The binder covers a patch where a helix, the loop after it and neighboring strands meet on a WYL domain-containing protein from Bastillevirinae.

Target sequence: MTQINMENIQERLYIIRWSFSGPKGNEQRVETYQWNERQEALTRYLKLRDQWYAADLRFQVAQPQDVDVDKFLTSF

Starting antibody Fv: VH: EVQLVESGGGLVQPGGSLRLSCAASGFSINDYPMHWVRQAPGKGLEWVASIIVDDDIIYYADSVKGRFTISADTSKNTAYLQMNSLRAEDTAVYYCAREFSYYRQARLDYWGQGTLVTVSS VL: DIQMTQSPSSLSASVGDRVTITCRASQSIGNRLAWYQQKPGKAPKLLIYSASRLASGVPSRFSGSRSGTDFTLTISSLQPEDFATYYCQQYSSSGIFTFGQGTKVEIK

Predicted starting complex, target first:
Amino acid sequence: MTQINMENIQERLYIIRWSFSGPKGNEQRVETYQWNERQEALTRYLKLRDQWYAADLRFQVAQPQDVDVDKFLTSF
Amino acid sequence: EVQLVESGGGLVQPGGSLRLSCAASGFSINDYPMHWVRQAPGKGLEWVASIIVDDDIIYYADSVKGRFTISADTSKNTAYLQMNSLRAEDTAVYYCAREFSYYRQARLDYWGQGTLVTVSS
Amino acid sequence: DIQMTQSPSSLSASVGDRVTITCRASQSIGNRLAWYQQKPGKAPKLLIYSASRLASGVPSRFSGSRSGTDFTLTISSLQPEDFATYYCQQYSSSGIFTFGQGTKVEIK
Repeated sequence: MTQINMENIQERLYIIRWSFSGPKGNEQRVETYQWNERQEALTRYLKLRDQWYAADLRFQVAQPQDVDVDKFLTSF
Repeated sequence: EVQLVESGGGLVQPGGSLRLSCAASGFSINDYPMHWVRQAPGKGLEWVASIIVDDDIIYYADSVKGRFTISADTSKNTAYLQMNSLRAEDTAVYYCAREFSYYRQARLDYWGQGTLVTVSS
Repeated sequence: DIQMTQSPSSLSASVGDRVTITCRASQSIGNRLAWYQQKPGKAPKLLIYSASRLASGVPSRFSGSRSGTDFTLTISSLQPEDFATYYCQQYSSSGIFTFGQGTKVEIK
């Protein structure tokens, strides 16, 4: 994608993914922020980046999209 | 100003229980991991447990797993250590400490005064 | 689990001496090591973090260094207030924190 459509910014989700070594082994965390929570998501990401325990840290942007349920079910 | 005040220590018989409190001021325990570190009389420091309240992550030393429970009450800005099935070797001064981390490098930058736990018949 | 071997267990020194204390990790820990000072009846005090970085308010006569898994605390010119017990401390990605057994610095 060479260009983001700014008219669709209200539909975006900000997703933070990370992992840590817990008592039961490696554990995964996923944190989701709405389009109007970009600063909260960035602040949270930067906090996790400083923590020794937060591994595999990623910041992702996703957009909702429609799913054809019949097509989705046959792709399993 | 950052302060940590431990309380709840005392004399207890083997097999007994105590709950220690660490009242924090000058910061939120939601923002800084909290630790318990103990020191037996005339001995060195031994890490016991830690809690990362904001992420609901808890760690224990092997010597206390299954017997001790670390917890926190953010409305009181207080961390706790519930100690069950106490043994003579648990006799120590118990410190609470705050963890600060930057660029994945942790340190215990503030410590309380400690509270003495004596486990004796 | 990571073992920290601190040496010596104790040492005697005079005011003005250069003092060196070492910790050895049983495996690589990078710079994940701190040094603490403790005086009798007091809580520990942070001196050095990230192996070599001086904590706020700590005199510049204190320094730390790393060579592989060997870590050194140096006091360049020992002062009367530096007679204390010193601990190294590491942490692992599994969340376990480990202290060395301590080094008592005594007046000669």

Binder residues are marked HC (heavy chain) or LC (light chain) and numbered sequentially along each chain; unmarked residues belong to the target. All structures and binding outcomes here are computed, not measured.

Q: The first step makes HC Y102K and LC Y91F. HC Tyr102 rests against Asp50, and LC Tyr91 against Trp52. How does binding compare with the starting design?

A: It is predicted to be better, and both changes are kept. HC Lys102 only grazes Asp50, while LC Phe91 still meets Trp52. A positive charge near the aspartate or a less polar ring beside the tryptophan could explain the gain.

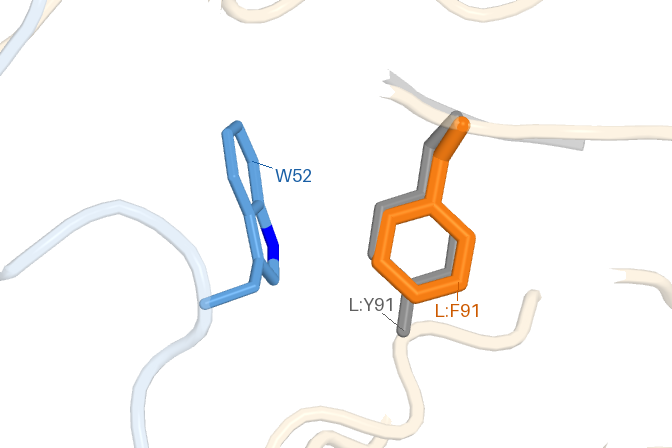
LC Y91F beside Trp52, with the old side chain gray, the new one orange and the target blue. Dashes in these pictures mark polar contacts in a single prediction; some don't hold up in repeat predictions, and the text doesn't count them.

Q: HC Ser101 hydrogen-bonds to the Asp50 backbone and touches Gln51; LC Ser94 skims Ser21. Which binds more strongly, HC S101L with LC S94N or the best design so far?

A: The best design so far, by a wide predicted margin. HC Leu101 contacts Gln51 and Trp52, HC Ala106 leaves Trp52, and LC Asn94 stays peripheral. Losing the serine's hydrogen bond is a likely cost.

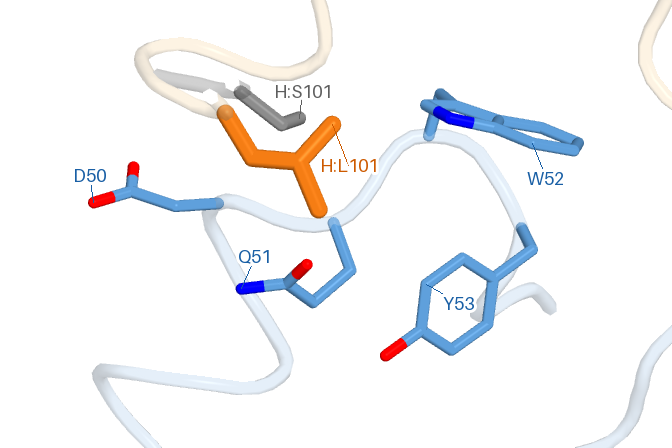
HC S101L with target Asp50, Gln51, Trp52 and Tyr53.

Q: HC Tyr103 grazes Asp50. HC Arg104 lies against Gln51 and Trp52 and hydrogen-bonds to the backbones of Asp50, Gln51 and Ala54. Is HC Y103H with HC R104Y better, worse or equivalent?

A: Far worse, by prediction. No reliable bound arrangement emerges, so contacts cannot explain the result.

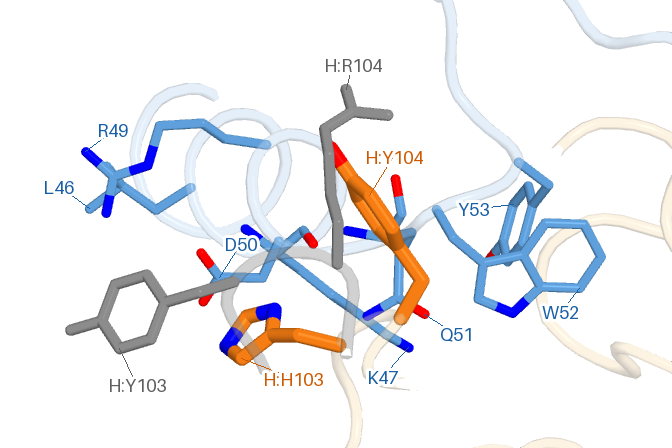
HC R104Y and Y103H laid onto the earlier pose, near target Arg49 through Tyr53.

Q: HC Tyr59 bonds to the Ser21 backbone and touches Trp52, while HC Arg104 holds the target loop. Would HC Y59I with HC R104M hurt?

A: Yes, it is predicted to hurt badly. HC Ile59 meets Phe20 instead. HC Met104 keeps the backbone bond to Asp50 and touches Trp52, but loses the bonds to Gln51 and Ala54. Nonpolar contact seems a poor substitute for these hydrogen bonds.

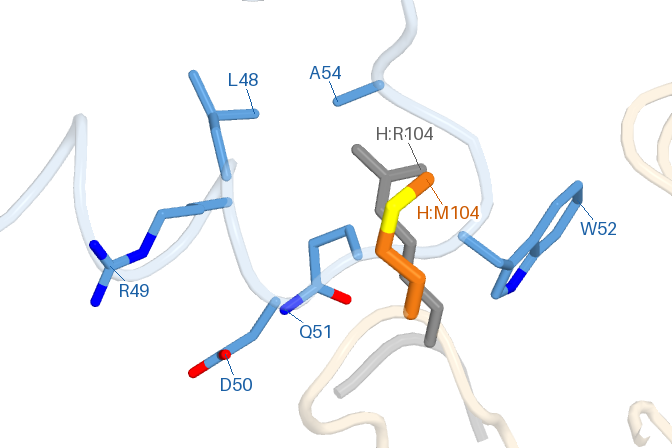
HC R104M with target Asp50, Gln51, Trp52 and Ala54.

Q: HC Glu99 hydrogen-bonds to Trp52, and HC Tyr103 hardly reaches Asp50. Following HC E99I and HC Y103R, how does binding compare with the best design so far?

A: It is predicted to improve, and both changes carry forward. HC Ile99 sits against Trp52, and HC Arg103 makes a backbone hydrogen bond with Asp50. Trp52 trades contact with HC Tyr59 and HC Arg104 for HC Pro33 and HC Ile52, and its backbone gains a bond from HC Ser101. Its large ring may prefer uncharged surroundings, though either change could be responsible.

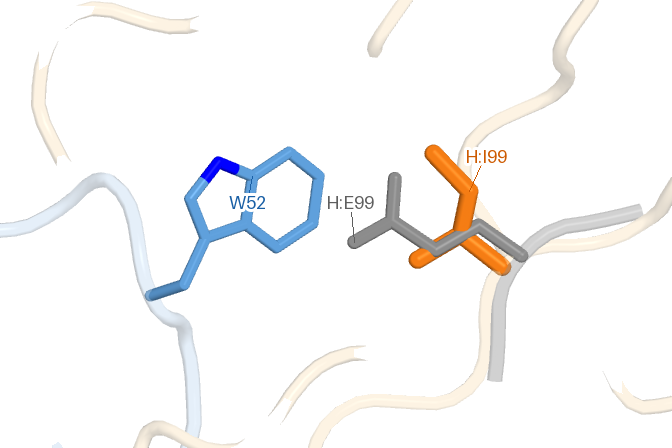
HC E99I beside target Trp52.

Q: HC Tyr59 bonds to the Ser21 backbone. HC Ser101 now bonds to the Asp50 and Trp52 backbones. How does HC Y59S with HC S101F rank against the best design so far?

A: The variant is predicted to be much weaker. HC Ser59 has no stable contact, HC Phe101 spreads across Lys47 and Asp50 through Trp52, and LC Phe91 loses Trp52. The broader contact probably cannot repay the missing hydrogen bonds.

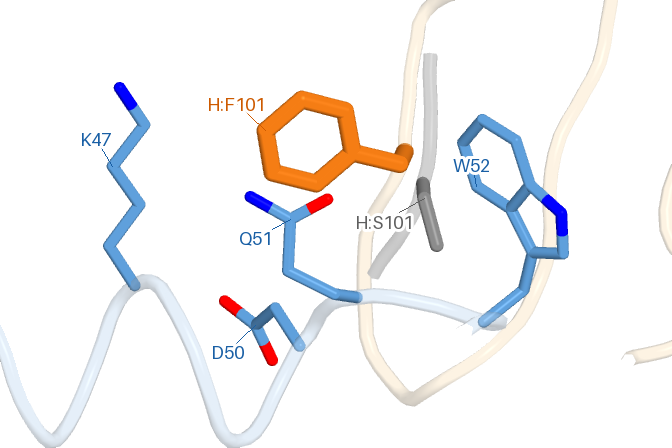
HC S101F with target Lys47, Asp50, Gln51 and Trp52.

Q: HC S101Y replaces that same backbone-binding serine, and LC S93R replaces one at the fringe of Ser21, Trp52 and Tyr53. Better binder, worse or equivalent?

A: A far worse binder, as modelled. HC Tyr101 bonds to Gln51 and LC Arg93 lies against Trp52 and Tyr53, but the serine's backbone bonds disappear and LC Phe91 loses Trp52. A hydroxyl on a long ring apparently cannot do serine's job.

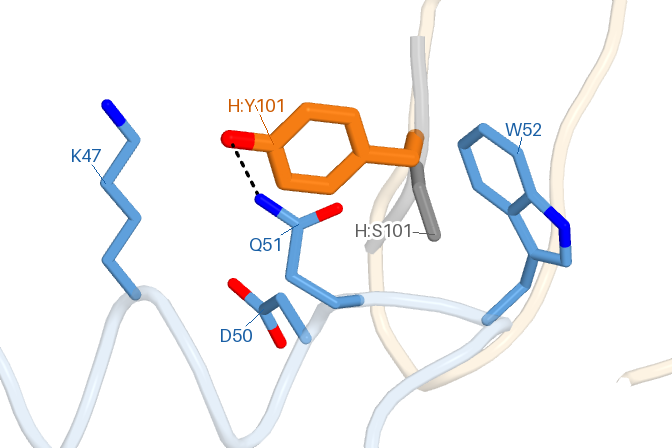
HC S101Y with target Lys47, Asp50, Gln51 and Trp52.

Q: HC Asp55 forms a salt bridge with Arg44, bonds to Arg29 and Tyr53, and touches Trp18, though it sits near the like-charged Glu31. HC Tyr59 bonds to Ser21. Would HC D55Q with HC Y59Q hurt?

A: Yes, weaker binding is expected. HC Gln55 hydrogen-bonds to Arg29 and Arg44 but gives up the salt bridge and the Tyr53 bond. HC Gln59 exchanges Ser21 for Pro23, and HC Ile57 loses Tyr53. These losses may outweigh any relief from repulsion by Glu31.

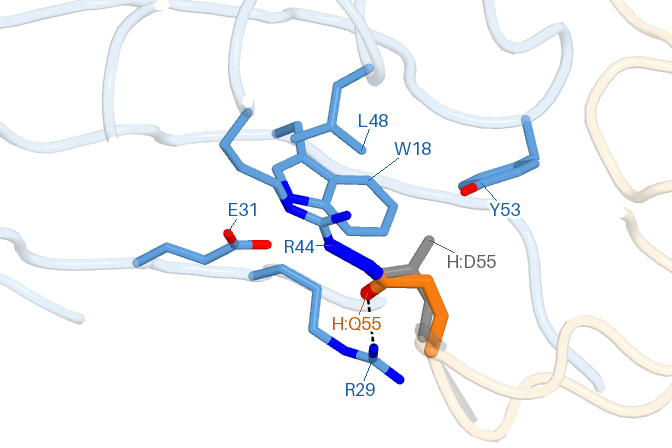
HC D55Q with target Trp18, Arg29, Glu31, Arg44 and Tyr53.

Q: HC Ile52 nestles against Trp52 and Tyr53, while HC Asp56 brushes Arg29. After HC I52V and HC D56E, how does binding compare?

A: It is predicted to be comparable, so the best design so far stands. HC Val52 retains only Tyr53, and HC Glu56 remains marginal. This particular contact with Trp52 seems dispensable.

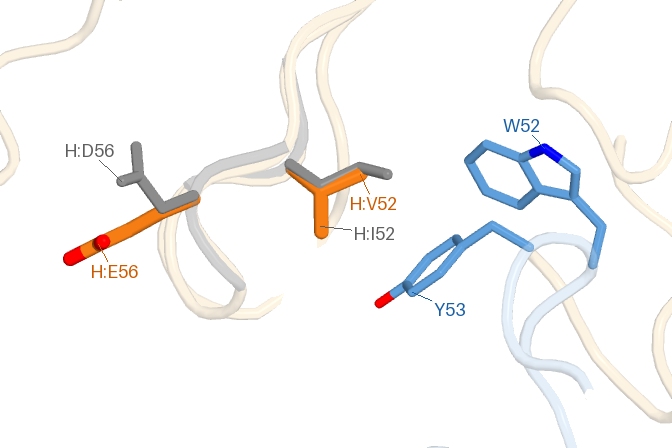
HC I52V and D56E with target Trp52 and Tyr53.

Q: HC Asp54 forms salt bridges with Arg44 and Lys47, and LC Ser94 skims Ser21. Which is stronger, HC D54N with LC S94K or the best design so far?

A: Neither; their predicted binding is about equal, and the changes are not kept. HC Asn54 loses the salt bridges, while LC Lys94 settles against Ser21. The bridges may contribute little, or the new contact may compensate.

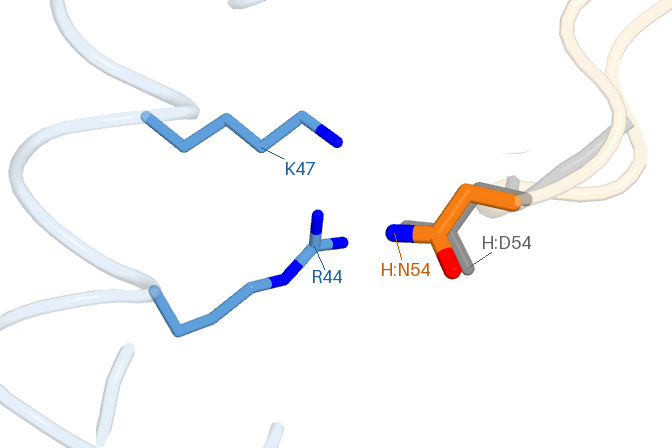
HC D54N with target Arg44 and Lys47.

Q: LC Phe91 and LC Phe97 both press against Trp52. Is LC F91Y with LC F97L better, worse or equivalent?

A: Far worse in the prediction. Both new residues still touch Trp52, but it loses its HC Ile99 contact and HC Ser101 bond, and HC Arg103 loses its bond to Asp50. The phenylalanines may seat the tryptophan so that the heavy chain can engage the loop.

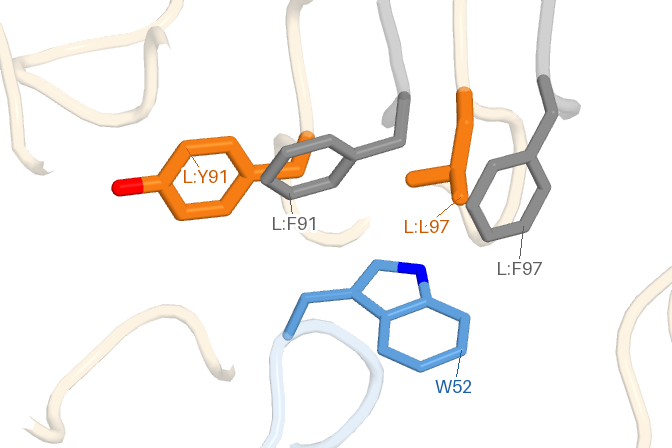
LC F97L and F91Y around target Trp52.

Q: HC Ser101 and HC Arg104 together bond to the backbones of Asp50, Gln51, Trp52 and Ala54. Would HC S101N with HC R104Y hurt?

A: Yes, a large loss is predicted. HC Asn101 keeps the bond to Asp50 but not Trp52, and HC Tyr104 only brushes Arg49 through Gln51. Tyrosine lacks arginine's multiple hydrogen-bond donors, which probably helps unravel the network.

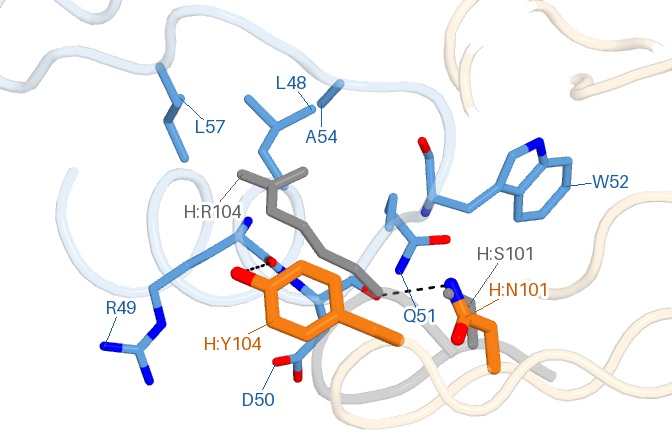
HC R104Y and S101N with target Arg49 through Trp52 and Ala54.

Q: Besides its backbone bonds, HC Arg104 leans on Arg49 and Gln51; HC Gln105 grazes Asp50. Following HC R104L and HC Q105R, how does the binder compare?

A: It is predicted to bind far worse. HC Leu104 scarcely reaches Asp50, HC Arg105 finds no lasting partner, and HC Ser101 loses Trp52. An arginine one position along seems unable to stand in.

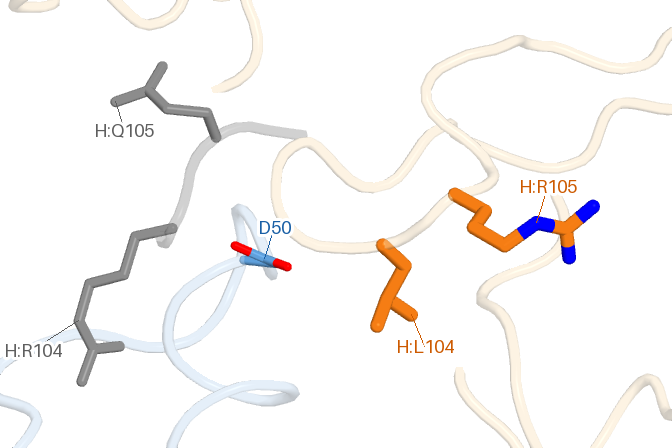
HC R104L and Q105R near target Asp50, with the old binder laid onto the new pose.

Q: HC Ile52 touches Trp52 and Tyr53, and HC Ser101 bonds to the Asp50 and Trp52 backbones. How does HC I52L with HC S101P rank?

A: The best design so far is predicted to bind far more strongly. The variant's placement is too uncertain to read contacts from. Proline removes the hydroxyl and restricts the backbone, which might disturb the binder's loop.

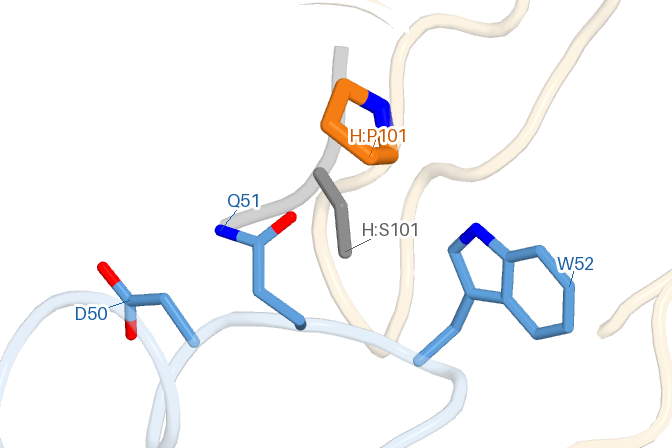
HC S101P with target Asp50, Gln51 and Trp52.

Q: HC Arg104 grips the target backbone at Asp50, Gln51 and Ala54, and LC Phe97 flanks Trp52. Is HC R104V with LC F97Y better, worse or equivalent?

A: Much worse, as computed. HC Val104 only grazes Asp50, and HC Arg103 sits near the like-charged Arg49. Trp52 touches LC Tyr97 and HC Lys102 but loses HC Pro33, HC Ile52 and HC Ile99. The shorter side chain, the added hydroxyl or both may unseat the loop.

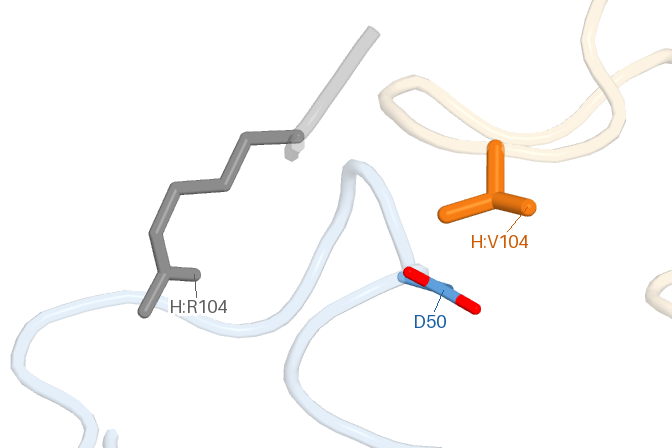
HC R104V near target Asp50, with the old binder laid onto the new pose.

The best design overall comes from the fifth step and carries HC E99I, HC Y102K, HC Y103R and LC Y91F. It is predicted to bind far better than the start, with moderate confidence in its modelled interface.

Final sequence: VH: EVQLVESGGGLVQPGGSLRLSCAASGFSINDYPMHWVRQAPGKGLEWVASIIVDDDIIYYADSVKGRFTISADTSKNTAYLQMNSLRAEDTAVYYCARIFSKRRQARLDYWGQGTLVTVSS VL: DIQMTQSPSSLSASVGDRVTITCRASQSIGNRLAWYQQKPGKAPKLLIYSASRLASGVPSRFSGSRSGTDFTLTISSLQPEDFATYYCQQFSSSGIFTFGQGTKVEIK

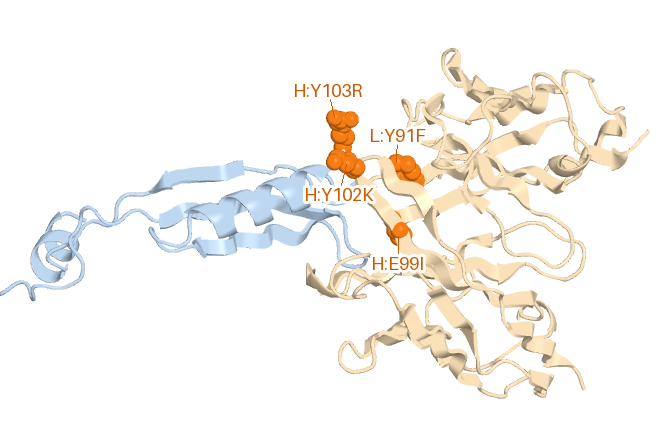
The final complex, with the target pale blue, the binder pale orange and the changed side chains as orange spheres.

The predictions favor a binder that surrounds Trp52 with nonpolar side chains, notably HC Ile99, LC Phe91 and LC Phe97, and hydrogen-bonds to the nearby backbone through a small HC Ser101 and a long HC Arg104. They also favor basic residues at HC 102 and 103 near Asp50, acidic HC Asp55 facing Arg44, and HC Tyr59 reaching Ser21. HC 52, 54 and 56 and LC 94 appear to allow some variation.

They disfavor bulk or proline at HC 101, aromatic or aliphatic replacements for HC Arg104, and altering the light-chain phenylalanine pair. Because every step pairs its changes, each single-position preference remains an inference.